Side-chain substitutions in a minibinder against a type I restriction enzyme R domain protein

Our target was the Type I restriction enzyme R protein N-terminal domain-containing protein.

The target sequence, which may be one domain of that protein: MQTLNFPTYEFRFKNNENKRYIFDMIRKKFVVLTPEEWVRQHVVHFLLQDRKYPQSLMSVERRIQVNHLTKRYDIVIYRPDGSIFLVVECKAPQVAITQEVFDQIARYNLTLKSENLMVTNGLQHIFYQIDYHRKAYIFLRELPYFYPQNENQKNMTNL

The starting minibinder, 76 residues long: QPTIKEKLERLYGFFRSMKEGVGNRDLALRKSFQEVIKELEKAGADPKLQTEKNFKSIQKKLNALLQKFFAMMNAR

Every complex here was modeled, so both structures and binding outcomes are predictions rather than measurements.

The first variant carried F14D, in helix 1 of the binder, and predicted binding was far weaker. F14 had rested against Q99, F102, Y137 and F139 of the target, whereas the aspartate variant could not be placed reliably. A small charged group was presumably a poor partner for this largely aromatic patch. The starting design remained the template, meaning the best design so far.

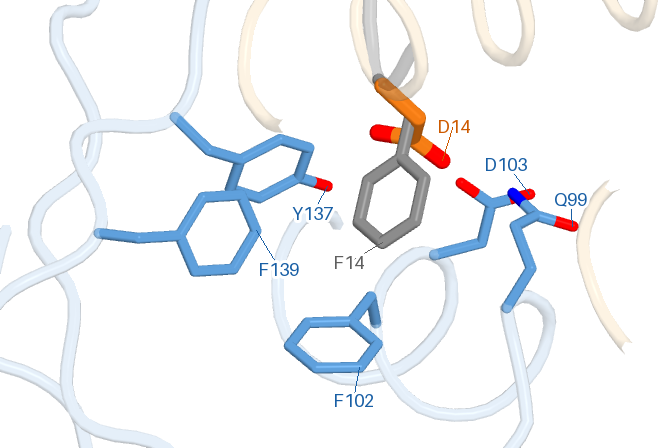
F14D laid onto the earlier pose, with the old side chain gray, the new one orange and target Q99, F102, D103, Y137 and F139 blue. In every panel, a dashed line is a polar contact in that particular model; the description keeps to bonds found in a majority of the models.

Next came F14L together with L66F in helix 3, and the result was a large predicted gain. L14 kept target F102, Y137 and F139 while letting go of Q99. Where L66 had touched only target T98, F66 also reached I97, Q99, F102 and I126. A better hydrophobic fit at either position could explain the gain. Both substitutions went into the template.

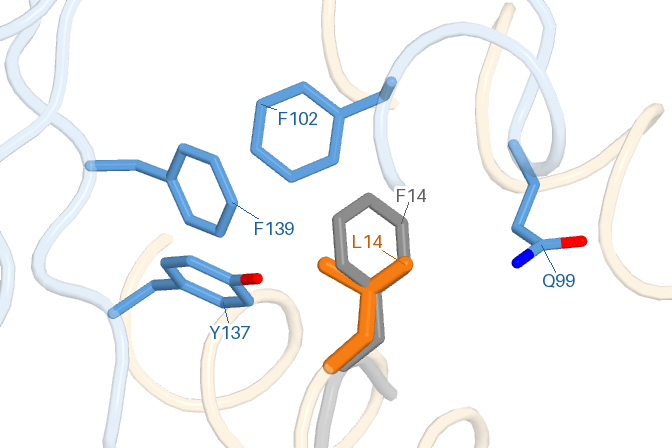
F14L beside target Q99, F102, Y137 and F139.

Combining L14F with M18A was predicted to destabilize the complex greatly. The restored F14 recovered its original contacts, but A18 only grazed target F139, against which the methionine had packed. The loss could have come from uncovering that ring, from giving up the leucine, or from both. The template stayed as it was.

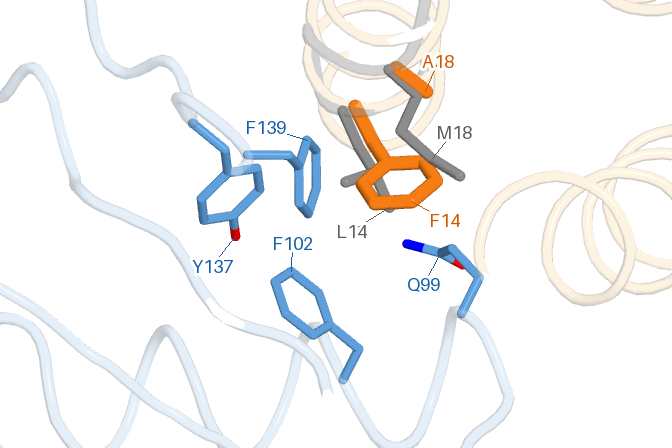
L14F and M18A with target Q99, F102, Y137 and F139.

G13I, on its own, was expected to enhance affinity. Glycine had made no lasting contact from this spot in helix 1, while isoleucine brushed target K135, A136 and Y137. Such light contact may be only part of the explanation, since replacing a flexible glycine can also steady a helix. I13 was carried forward.

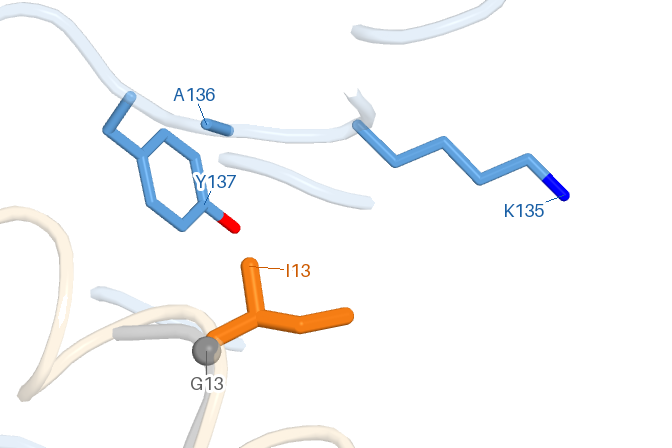
G13I alongside target K135, A136 and Y137.

A variant with Q67S, M72Q and M73Y, all in helix 3, came out behind in the prediction. Q67 had hydrogen-bonded to target Q124 and the backbone of I97, and serine seemed too short to do the same. Position 72 lost a faint touch on target R141, and Y73 kept the methionine's packing on L140 and R141 but missed F139. Any of these losses might have mattered, and the variant was set aside.

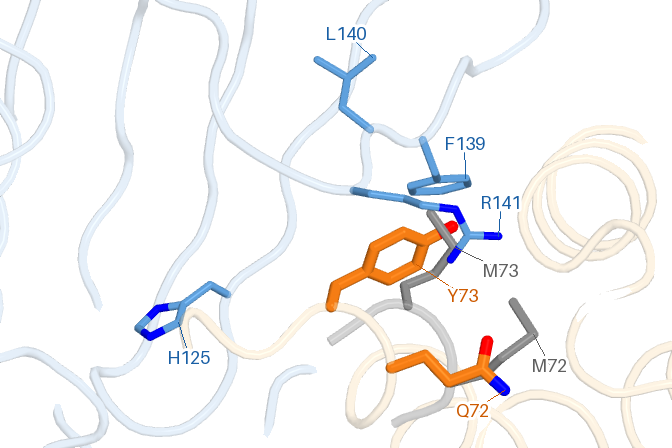
M73Y and M72Q near target H125, F139, L140 and R141.

Pairing Q67M with N74F gave a large predicted loss. Position 74 went from skimming target H125 to lying against F127, but the methionine side chain could not make the hydrogen bonds of Q67. Their loss was a theme shared with the previous variant, which suggests that the glutamine mattered, although neither variant changed it alone. The template kept Q67 and N74.

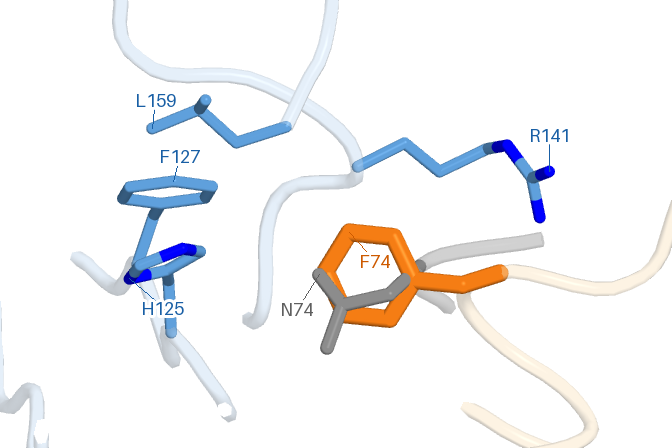
N74F among target H125, F127, R141 and L159.

With M18I, predicted binding was weaker. Both side chains lay against target F139, so the contacts alone did not explain the difference. Perhaps the long, flexible methionine molded to the ring better than isoleucine, which branches close to the backbone. M18 stayed.

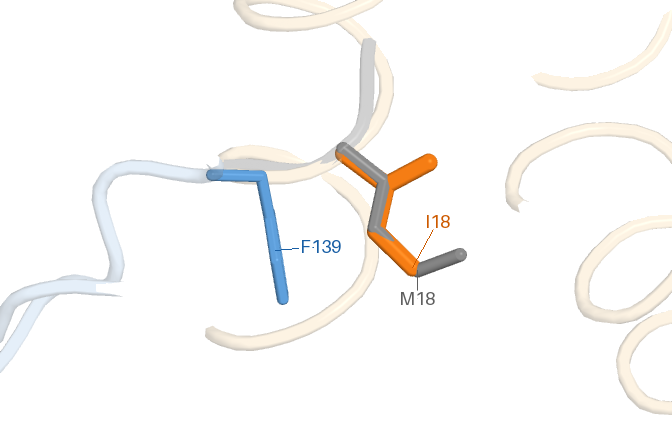
M18I next to target F139.

F15A, F66L and F70I together were predicted to stabilize the complex. In helix 1, A15 gave up a contact with target Q99. In helix 3, L66 held on to target T98, Q99 and F102 but released I97 and I126, while position 70 shifted from I126 and F139 to I97, Q124 and I126. Binder E9 also gained a salt bridge with target K135. The smaller side chains may have let the helices settle more comfortably, though none could be credited individually. This variant became the template.

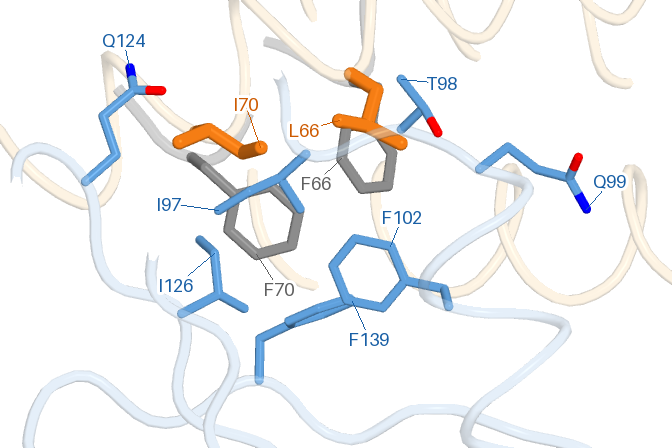
F66L and F70I with target I97, T98, Q99, F102, Q124, I126 and F139.

A71Q left predicted binding essentially unchanged. Alanine and glutamine alike only grazed target Q124 from helix 3, so the longer polar side chain apparently found nothing useful to do. The template kept A71.

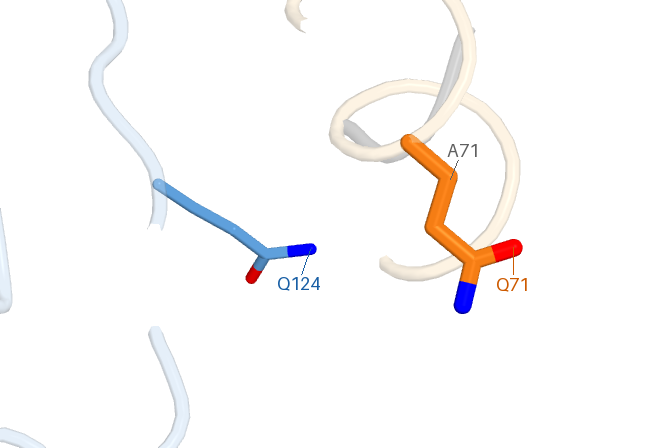
A71Q beside target Q124.

The combination of R16E, Q59K and R76V came out about level in the prediction. R16 and the terminal R76 had hydrogen-bonded to the target backbone at K135 and L159, respectively, and their replacements found no regular partner. In helix 3, position 59 traded hydrogen bonds to target Q99 and E100 for a salt bridge with E100. Either the effects canceled or these polar contacts were worth little. None of the substitutions was kept.

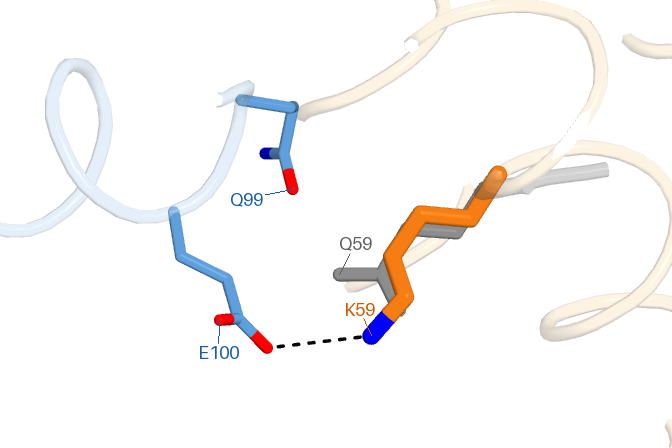
Q59K with target Q99 and E100.

I13R with F69V was expected to reduce affinity sharply. In this template I13 sat against target K135 and Y137, but arginine held no stable contact, and the salt bridge from binder E9 to K135 disappeared. A positive charge may have been unwelcome beside that lysine. In helix 3, V69 still met target F139, though presumably with less surface than the phenylalanine had offered. I13 and F69 both remained.

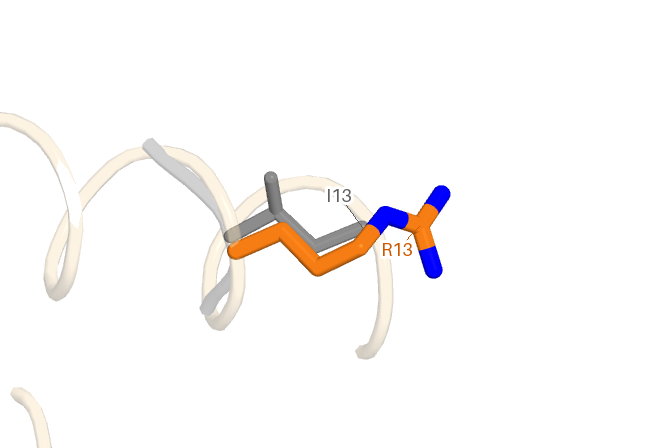
I13R, with the old binder laid onto the new pose and no target residue near enough to draw.

M18L, L66F and A71K made no appreciable difference to predicted affinity. L18 retained target F139 but lost the methionine's contact with F102, while F66 added I126. K71 lost the alanine's slight touch on target Q124. Packing gained in one place may have offset packing lost in another, and the template was unchanged.

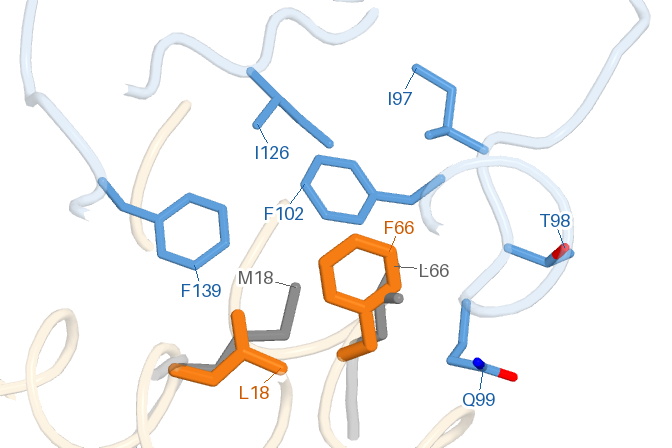
L66F and M18L amid target I97, T98, Q99, F102, I126 and F139.

For R25D, in a binder loop, the prediction was about the same as for the template. R25 had been close to the target's positively charged R141, so we might have expected a charge reversal to help. But the aspartate formed no lasting contact, and the original repulsion was probably mild. R25 was retained.

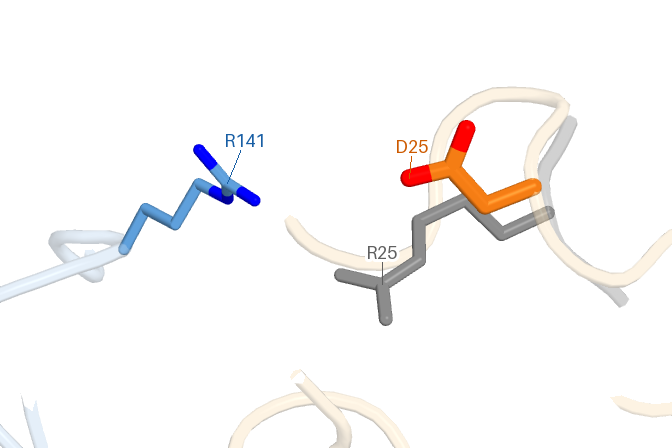
R25D shown with target R141.

A71S was neutral in the prediction. Like alanine, serine made only glancing contact with target Q124, and its hydroxyl gained no hydrogen bond to the target. It was not carried forward.

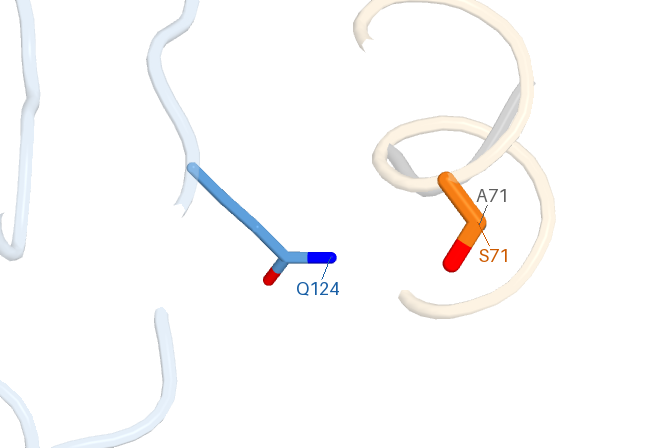
A71S near target Q124.

The variant carrying M18D and R25W came out far behind in the prediction. M18 had packed against target F102 and F139. D18 instead lay against I138, with its backbone hydrogen-bonded to the backbone of Y137 and F139, and binder L66 also lost F102. W25 had no consistent partner. The new bonds probably could not repay the cost of a charge at a hydrophobic site, although the tryptophan may have contributed. The template stood.

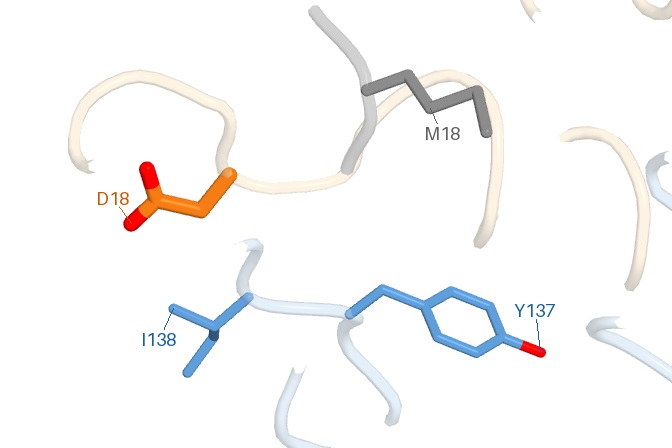
M18D with target Y137 and I138, the old binder laid onto the new pose.

L66V, F69T and R76T produced a predicted loss. V66 still touched target T98, Q99 and F102, and T69 still touched F139, but smaller side chains that branch near the backbone may fill space less well and suit a helix less. T76 lost the arginine's hydrogen bond to target L159 and merely brushed R141, while binder I13 came away from K135 and Y137. These substitutions were dropped.

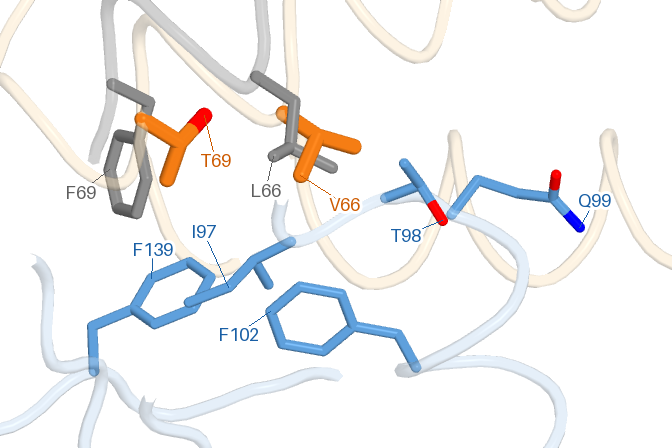
L66V and F69T facing target I97, T98, Q99, F102 and F139.

With D26N and A71I, predicted binding hardly moved. Loop position 26 had no persistent contact before or after, and isoleucine at 71 skimmed target Q124 just as alanine had. Both positions seemed peripheral, and the template stayed the same.

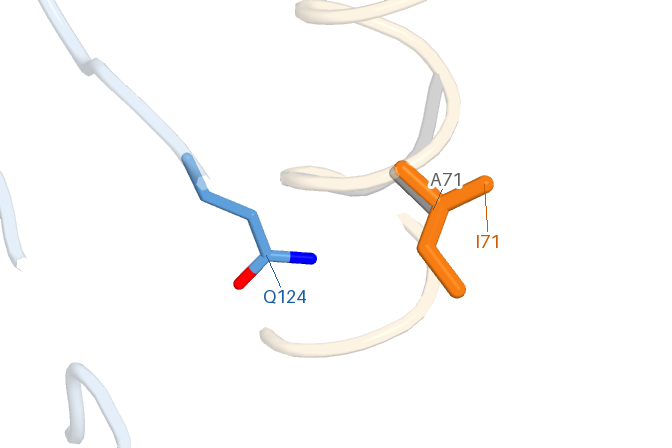
A71I next to target Q124.

N63Q, in helix 3, was expected to leave affinity about where it was. Both amides rested on target T98 and hydrogen-bonded to the backbone of Q99. The longer glutamine exchanged a bond to E100 for one to the backbone of I97, and binder L66 lost touch with T98. It looked like an even trade, and N63 was kept.

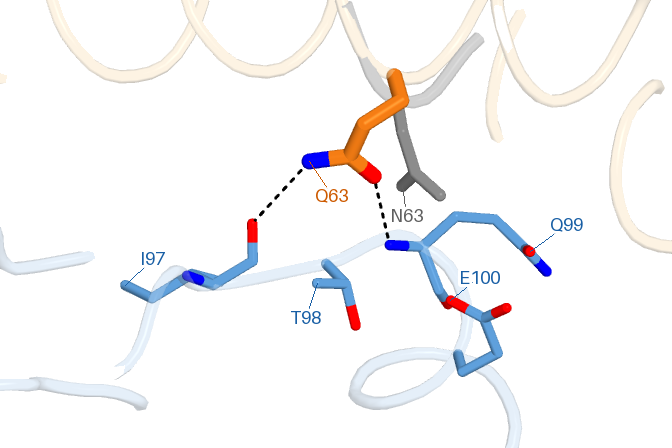
N63Q along target I97, T98, Q99 and E100.

L66F by itself brought neither a predicted gain nor a predicted loss, and it was not adopted. The ring added target I97 and I126 to the leucine's contacts, but among other shifts, binder M18 lost target F102 and binder E9 lost its salt bridge. This hints that F14L mattered in the earlier gain from F14L and L66F, although the surrounding residues had changed since then.

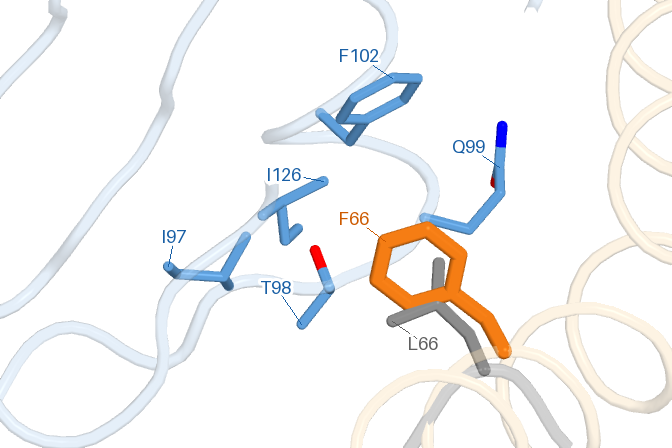
L66F with target I97, T98, Q99, F102 and I126.

The best design overall was therefore the template formed by adding F15A, F66L and F70I. It differed from the start by G13I, F14L, F15A and F70I, with position 66 back at leucine. Its predicted binding was far stronger than that of the start, and its interface was modeled with confidence.

Its sequence: QPTIKEKLERLYILARSMKEGVGNRDLALRKSFQEVIKELEKAGADPKLQTEKNFKSIQKKLNALLQKFIAMMNAR

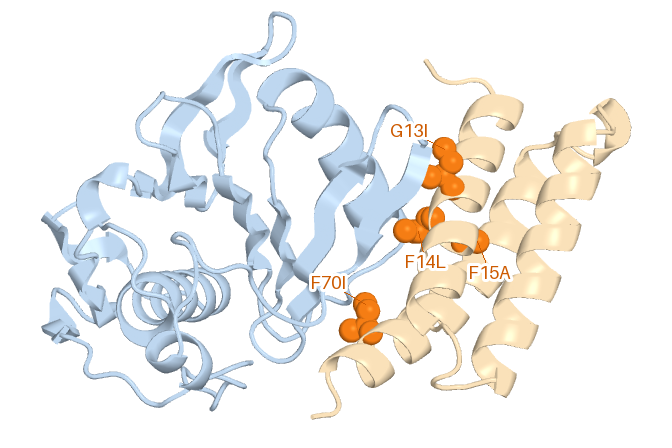
The whole final complex, with the target pale blue, the binder pale orange and side chains that differ from the start as orange spheres.

So what did this target want from a binder? The predictions favored hydrophobic side chains from helices 1 and 3 over the target's F102, Y137 and F139 and the adjoining I97 and I126. On helix 1, that meant isoleucine at 13, leucine at 14 and a flexible methionine at 18. On helix 3, it meant leucine or phenylalanine at 66, with phenylalanine at 69, isoleucine at 70 and methionine at 73, although those three positions were only changed alongside others. Around this core, the favored designs had polar groups that reached the target backbone, namely serine at 17, either amide at 63 and glutamine at 67.

The predictions went against aspartate at binder position 14 and isoleucine at 18, and against combinations that put a charge at 13 or 18, shrank 18 or 69, or removed Q67. They were largely indifferent to the substitutions at 71 and to charge reversal at 25. Above all, they favored a well-fitted hydrophobic core bordered by hydrogen bonds, and extra bulk alone was no assurance of a predicted gain.